# Editing a minibinder against chitin deacetylase 3

The target was the NodB homology domain of chitin deacetylase 3 from Cryptococcus neoformans var. neoformans serotype D.

Target sequence: KVWALSFDDGPTDVSPALYDYLAQNNISSSATHFMIGGNIITSPQSVLIAIEAGGHLAVHTWSHPYMTTLTNEQVVAELGWTMQALSDLNGGRIPLYWRPPYGDVDNRVRAIAKGVFGLVTVLWDSDTNDWAISDQPDQYSVASVEAYFDTLVTGNRTQGLLLLEHELDNNTVEVFETEYPKAVANGWSVK

Starting binder: SKYLKDIKEEKLKEAFEEIFDEADKKIDKLDPKSKETIYIKKILKKMKEGAGKFIKEIIKAIQ

Computed backbone of the complex, before any changes:
């Protein structure tokens, strides 16, 4: 029972608190952060916190667009500048993975990401909908998202978990911090 | 692949410049004297200085 831990959209104003939580639980090196270039450039010190704790960095484009709407050159720029920003902060280490905003990807975008940058495209198996608590409050609450998350981490799954979750705001961080101990109690290991 | 061969250096340069323009706008709203802003500007300056070489490496790699 392996949970491949990742968080999208960082760094944000809640990221340092999340990163402290991960460090306190000795799981920083198990987490992959899919970071937005525009957020990196305005908060590089938060990225350094993740790096110093041993976290893994990955690409989440520069401006979080629907990638399939972009020209080939725009796709290269969205990925390349974000890779460069991450590499500059992380001692020259090149990220290996990227996740498309909205899951919006096609064969063209995949081919560019792989062919130009060697980036492996990562999607997800289950969407936690943590992002929707703030975006769609008529349909989602902390309680409803945690109830769904409970079914993922406390059930009798035989496959590993690759969840879509975010470091967007206090709601998304709270959901993770509530559910992580339940997952551990149910025998899940983060890697 | 066929998608890589259609990438044009002049268009790639334009796409990179659009990103730099957006980054400059975000940074211009920050306190210019803060240690954080000075560090941010140093990062962006380094990226801009390397942009020409980075673009040429990309074009070379897709040929």
């Amino acid at each position: 029972k392996v949970w491949a831990l990742s968080f999208d959209d960082g760094p944000t104003d809640v990221s340092p608190a999340l990163y402290d939580y991960l460090a306190q639980n000795n799981i920083s090196s198990s987490a992959t952060h899919f970071m937005i270039g525009g957020n990196i450039i305005t908060s590089p010190q938060s990225v350094l916190i993740a790096i110093e704790a041993g976290g893994h960095l990955a690409v989440h484009t520069w401006s979080h667009p629907y990638m399939t709407t972009l020209t080939n050159e725009q796709v290269v720029a969205e990925l390349g500048w974000t890779m460069q920003a991450l590499s500059d902060l992380n001692g020259g280490r090149i990220p290996l993975y990227w996740r498309p905003p909205y899951g919006d990807v096609d064969n063209r975008v995949r081919a560019i990401a792989k062919g130009v940058f060697g980036l492996v495209t990562v999607l997800w198996d289950s969407d936690t909908n943590d992002w929707a608590i703030s975006d769609q409050p008529d349909q989602y609450s902390v309680a409803s998202v945690e109830a769904y998350f409970d079914t993922l981490v406390t059930g009798n799954r035989t496959q590993g978990l690759l969840l879509l979750e975010h470091e967007l705001d206090n709601n998304t961080v709270e959901v993770f911090e509530t559910e992580y101990p339940k997952a551990v109690a149910n025998g899940w290991s983060v890697k | 692949s066929k998608y890589l061969k259609d990438i044009k250096e002049e268009k790639l340069k334009e796409a990179f410049e659009e990103i730099f323009d957006e980054a400059d706008k975000k940074i211009d709203k920050l306190d210019p004297k803060s240690k954080e802003t000075i560090y941010i500007k140093k990062i962006l300056k380094k990226m801009k200085e390397g942009a020409g070489k980075f673009i040429k490496e990309i074009i070379k790699a897709i040929q």

All structures and binding outcomes described here were predicted by computation, not measured.

1. The first variant carried D6E+Y39F. Binder Asp6 only grazed target Asn72 and Glu73, while binder Tyr39 rested on target Pro44 and Leu48. This variant was predicted to stick about as well as the starting design, which remained the running best. Glu6 hydrogen-bonded to target Asn72, and Phe39 kept the ring's contacts while adding target Gln45, suggesting that the tyrosine hydroxyl mattered little.

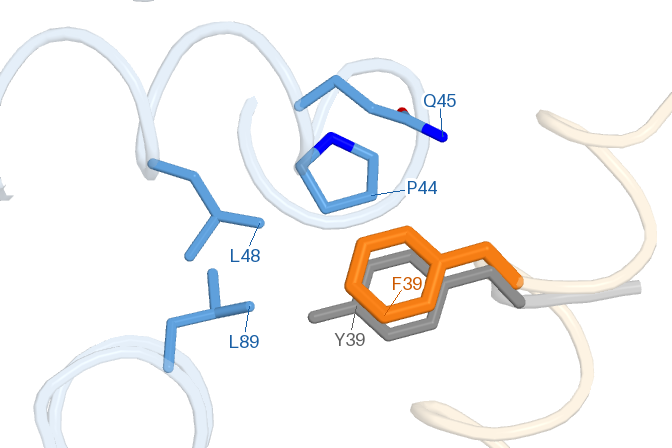
Y39F beside target Pro44, Gln45, Leu48 and Leu89, with the old side chain gray, the new one orange and target residues blue. Dashes in these pictures mark polar contacts in a single prediction; some don't hold up in repeat predictions, and the text doesn't count them.

2. I19W replaced an isoleucine in the binder's second helix that lay against target Trp62, Ala77 and Trp81. As a result, predicted affinity fell sharply. No reliable bound arrangement emerged, so there were no new contacts to interpret. The bulky indole probably could not fit between the target's tryptophans.

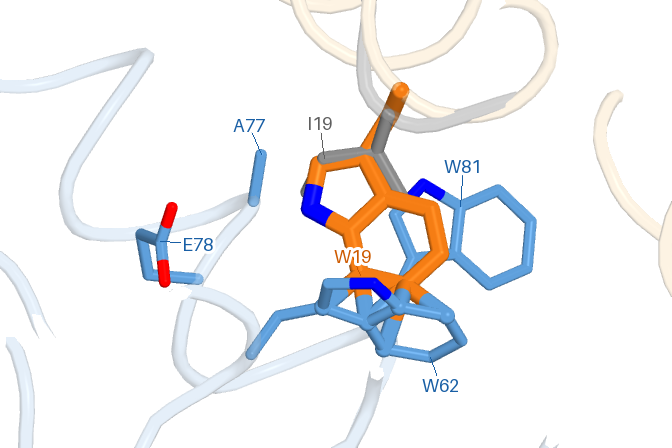
I19W among target Trp62, Ala77, Glu78 and Trp81.

3. Next came Y3W+L30R. Binder Tyr3 touched target Arg108 and Ala111 and made a backbone hydrogen bond to Asn72; binder Leu30 had no lasting partner. Following these edits, the binder was expected to bind more tightly, and it became the running best. Trp3 added target Asn107, and Arg30 reached from its loop to hydrogen-bond with the backbone of target Thr42. Either edit could have helped.

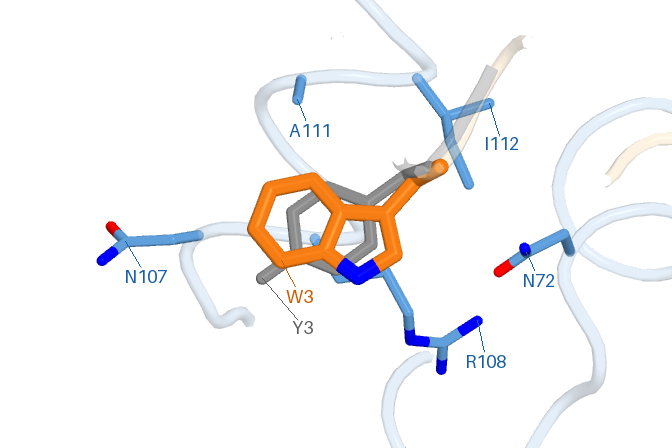
Y3W near target Asn72, Asn107, Arg108 and Ala111.

4. W3Y reverted the binder tryptophan lying on target Asn107, Arg108 and Ala111. When it was introduced into the running best, modelled binding was essentially unchanged, and Trp3 stayed. Tyrosine gave up the Asn107 contact at no evident cost, which pointed to Arg30 as the likelier source of the previous gain.

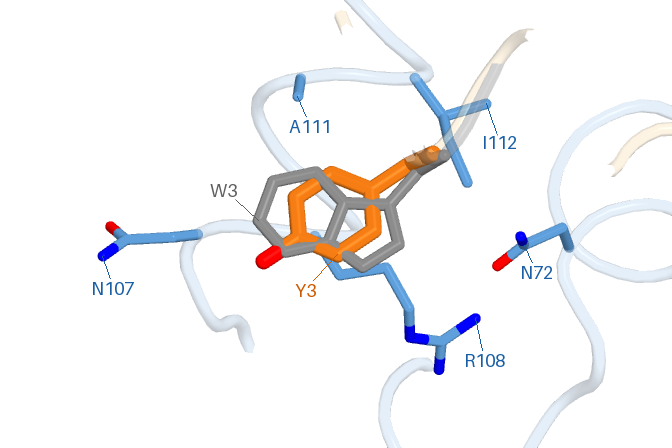
W3Y near target Asn72, Asn107, Arg108 and Ala111.

5. L4E changed a leucine in the binder's first helix that sat on target Ile112 and Gly115. The binder bearing it was predicted to stick far worse than the running best. Glu4 kept Gly115 but lost Ile112. This nonpolar patch probably offered a carboxylate nothing to replace the water it had to shed.

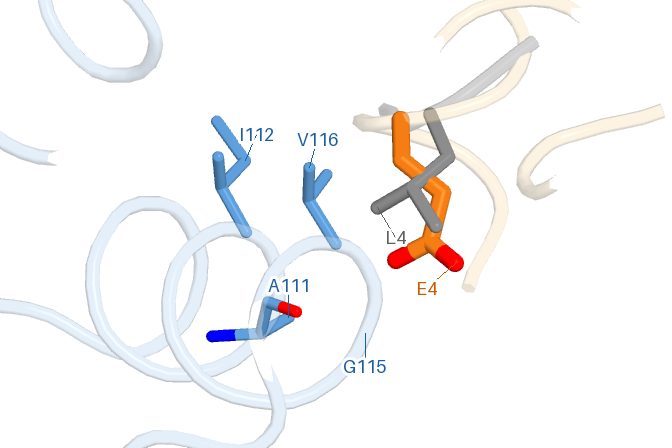
L4E beside target Ala111, Ile112, Gly115 and Val116.

6. W3Y+Y39F altered binder Trp3, on target Asn107, Arg108 and Ala111, and binder Tyr39, on target Pro44, Gln45 and Leu48. Computed affinity decreased. Tyr3 lost target Asn107, Phe39 added target Leu89, and binder Arg30 lost its hydrogen bond to target Thr42. Both edits had seemed harmless earlier, so small costs may have accumulated.

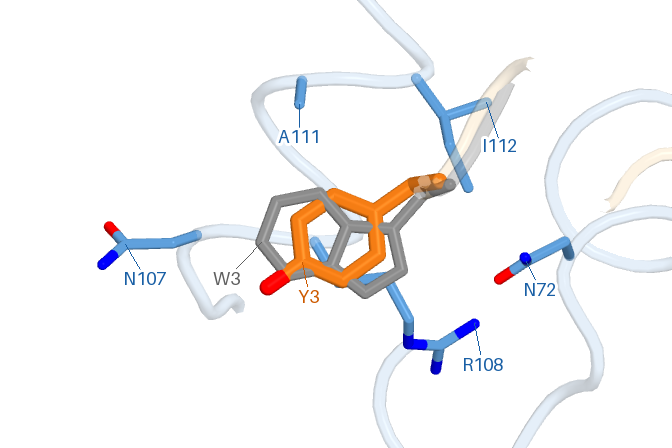
W3Y with target Asn72, Asn107, Arg108 and Ala111.

7. K11S+I40M replaced binder Lys11, against target Glu73, and binder Ile40, against target Ile41, Thr42 and Pro44. Following these edits, the binder was expected to bind much less tightly. Ser11 still touched Glu73, but Met40 lost Ile41, and binder Arg30 again lost its hydrogen bond. Disrupted packing around target Ile41 was a plausible cause, though neither edit was tested alone.

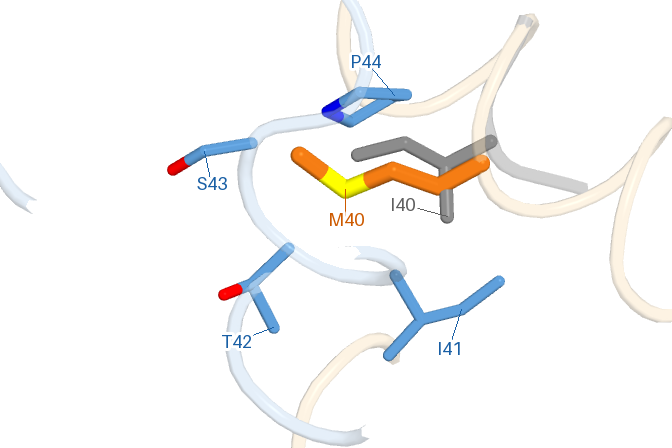
I40M beside target Ile41, Thr42, Ser43 and Pro44.

8. A23M+I43V enlarged binder Ala23, which skimmed target Trp62, and shortened binder Ile43, which met target Ile41 and Pro44. When the pair entered the running best, predicted binding weakened. Met23 reached target Gly38, Ile41 and Trp62, while Val43 lost Pro44. Crowding by methionine or a gap left by valine could have outweighed the added contacts.

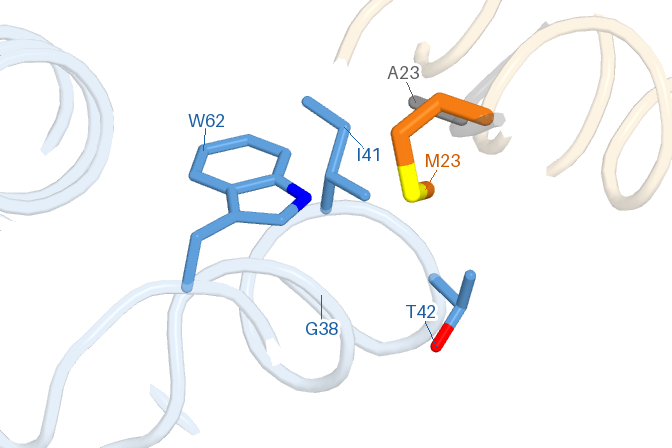
A23M among target Gly38, Ile41, Thr42 and Trp62.

9. W3Y+L4I changed binder Trp3, on target Asn107, Arg108 and Ala111, and binder Leu4, on target Ile112 and Gly115. This variant was predicted to stick worse than the running best. Tyr3 traded Asn107 for Ile112, and Ile4 gained target Val116 as binder Ile58 lost it. Since W3Y alone had been neutral, the likelier culprit was isoleucine, whose branch near the backbone may have fitted poorly.

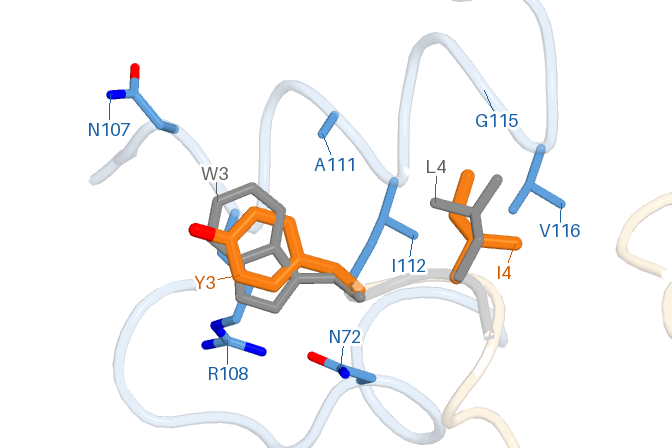
W3Y+L4I near target Asn107, Arg108, Ile112, Gly115 and Val116.

10. F54L removed a ring in the binder's third helix that pressed on target Gly80 and Phe117. As a result, predicted affinity increased, and the edit was carried forward. Leu54 only brushed target Gly80 and Gln84, so the contacts did not explain the gain. Perhaps the smaller side chain relieved crowding.

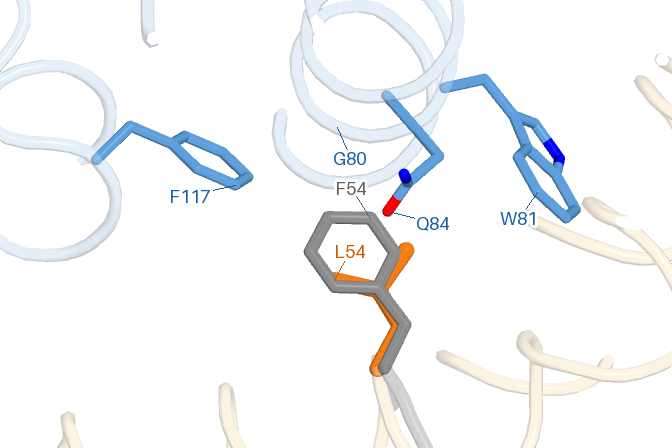
F54L beside target Gly80, Trp81, Gln84 and Phe117.

11. K46R replaced a binder lysine that formed a salt bridge with target Asp88. Following this edit, the binder was expected to bind as tightly as the running best, which kept Lys46. Arg46 scarcely reached Asp88 and the bridge disappeared, suggesting it contributed little, as is common when water competes for the charges.

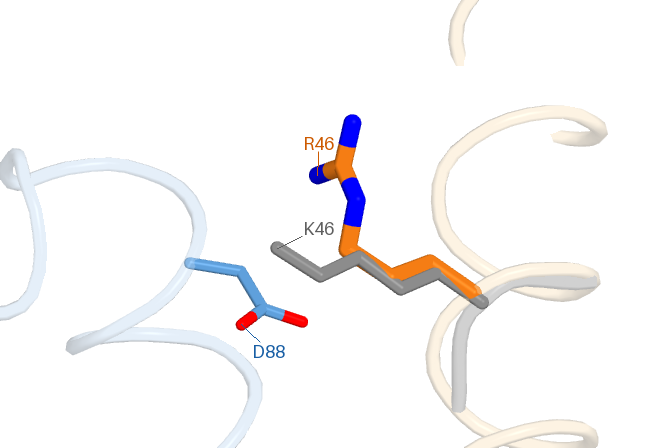
K46R next to target Asp88.

12. D21N neutralized an aspartate in the binder's second helix that had no consistent target contact. When it was introduced, modelled binding was essentially unchanged, and the edit was set aside. Asn21 found no partner either, so this charge probably mattered little to the interface.

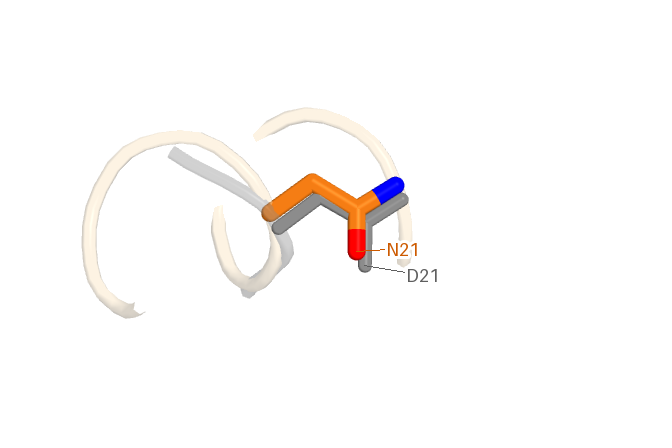
D21N, with no target residue near enough to draw.

13. D24V+I43M changed binder Asp24, which lacked a stable target contact, and binder Ile43, on target Ile41 and Pro44. The binder bearing both was predicted to stick slightly better and became the running best. Val24 remained unengaged, while Met43 shifted onto target Ala85 and Leu89. Flexible methionine may have suited that nonpolar surface, but its effect was not separated from that of D24V.

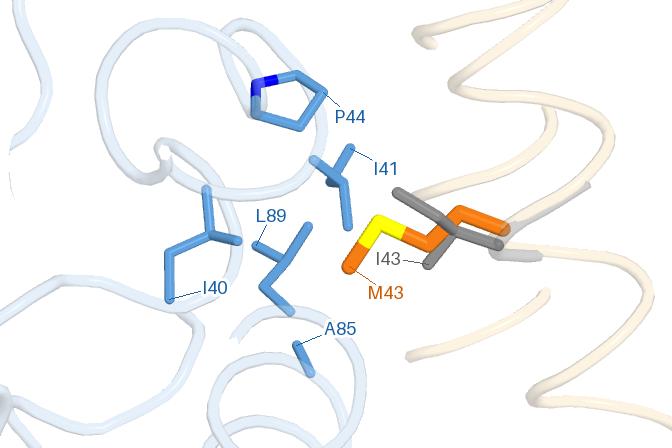
I43M among target Ile41, Pro44, Ala85 and Leu89.

14. I7R replaced the isoleucine in the loop after the binder's first helix, where it leaned on target Asn72. Computed affinity dropped steeply. Arg7 made no lasting contact, and binder Trp3 lost target Asn107, Arg108 and its backbone hydrogen bond to Asn72. Ile7 therefore seemed to help hold the first helix in position.

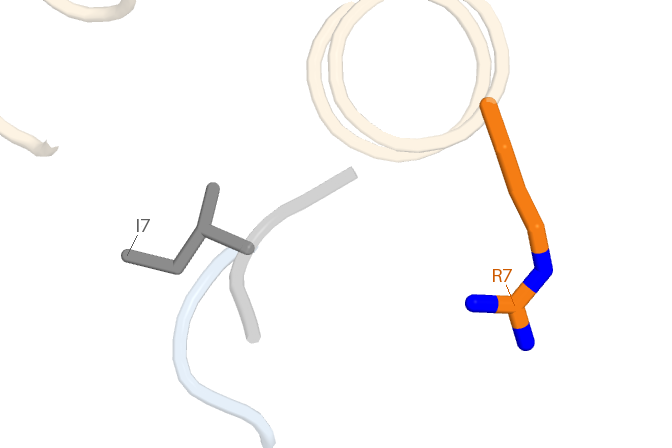
I7R, with the old binder overlaid on the new pose and no target residue near enough to draw.

15. Y39F was tried alone, with binder Tyr39 now against target Pro44 and Leu89. Following the edit, the binder was expected to bind about as tightly as the running best, and Tyr39 stayed. Phe39 kept both partners, again suggesting that the ring did the packing without needing the hydroxyl.

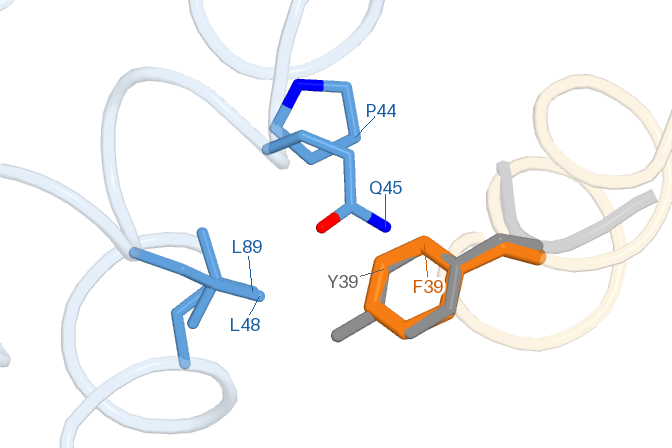
Y39F beside target Pro44, Gln45, Leu48 and Leu89.

16. D6E+A61I enlarged binder Asp6, at the fringe of target Asn72 and Glu73, and binder Ala61, which had no regular partner. Introducing them left predicted binding essentially unchanged, and neither was kept. Glu6 remained peripheral and Ile61 only grazed target Gly115 and Val116, probably too lightly to matter.

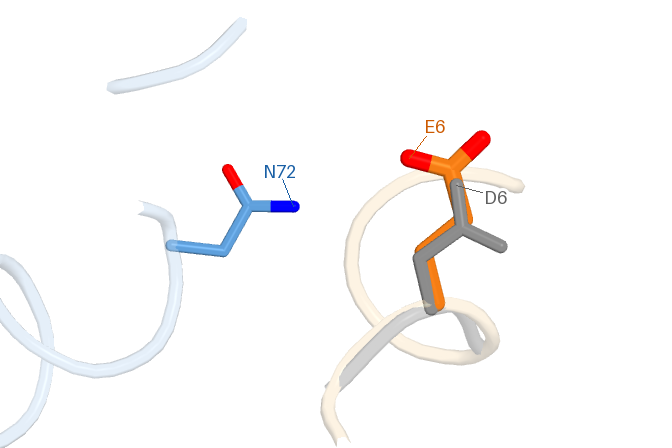
D6E next to target Asn72.

17. F20L replaced a ring in the binder's second helix that lay on target Trp81. The binder bearing it was predicted to stick as well as the running best, which retained Phe20. Leu20 touched both target Trp62 and Trp81, so a nonpolar side chain apparently sufficed without being aromatic.

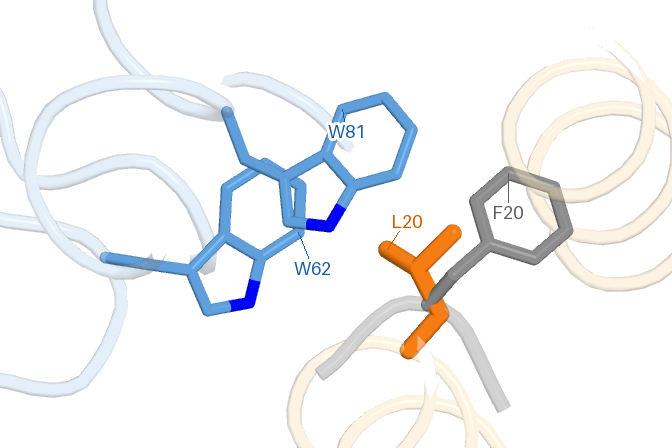
F20L beside target Trp62 and Trp81.

18. D6E+K11N changed binder Asp6, loosely beside target Asn72 and Glu73, and binder Lys11, against Glu73. Computed affinity held, and the running best stood. Glu6 stayed marginal and Asn11 still touched Glu73. The charge of Lys11 thus seemed dispensable, casting more suspicion on I40M in variant 7, although serine need not behave like asparagine.

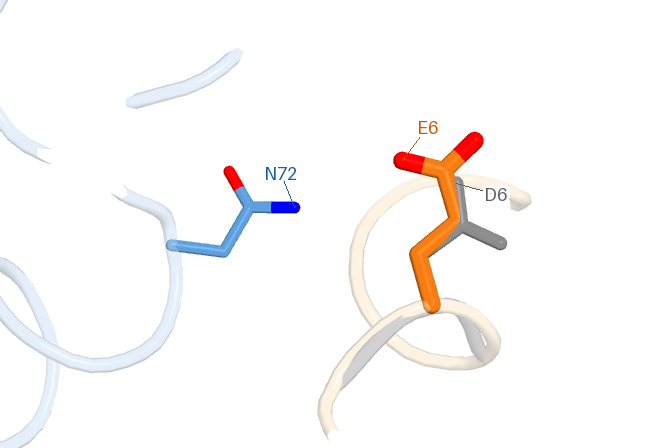
D6E with target Asn72.

The best design overall was variant 13, carrying Y3W+D24V+L30R+I43M+F54L. It was predicted to bind far better than the starting design, with a confidently modelled interface.

Final binder: SKWLKDIKEEKLKEAFEEIFDEAVKKIDKRDPKSKETIYIKKMLKKMKEGAGKLIKEIIKAIQ

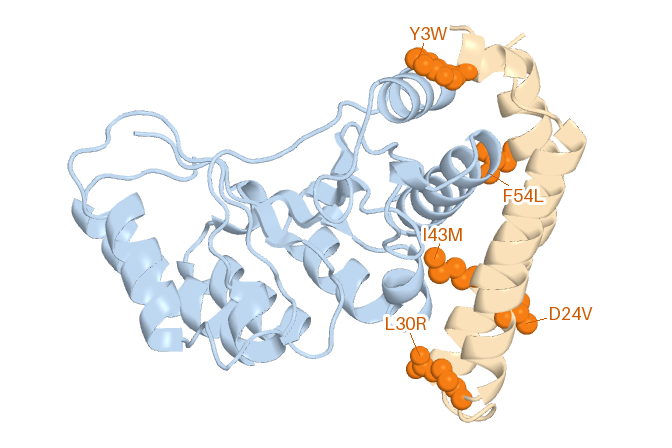
The whole final complex, with the target pale blue, the binder pale orange and side chains that differ from the start as orange spheres.

The predictions favored a largely nonpolar binder face over target Trp62, Val76, Ala77 and Trp81, supplied by binder Phe16, Ile19, Phe20, Met47 and Ala51. Size appeared to matter: binder position 19 strongly preferred isoleucine to tryptophan, position 20 accepted leucine or phenylalanine, and position 54 did better with leucine despite touching less.

On one flank, they favored an aromatic residue at binder position 3, leucine at 4 against target Ile112, and isoleucine at 7 against target Asn72. On the other, they favored binder Arg30 hydrogen-bonding to the backbone of target Thr42, and probably binder Ile40 against target Ile41. Tyrosine or phenylalanine served at binder position 39, and Met43 with Val24 gave a slight predicted gain.

The clearest things to avoid were glutamate at binder position 4, arginine at 7, tryptophan at 19 and the pair K11S+I40M. Extra contacts did not reliably improve predicted binding, and edits tolerated separately, such as W3Y and Y39F, could weaken it together.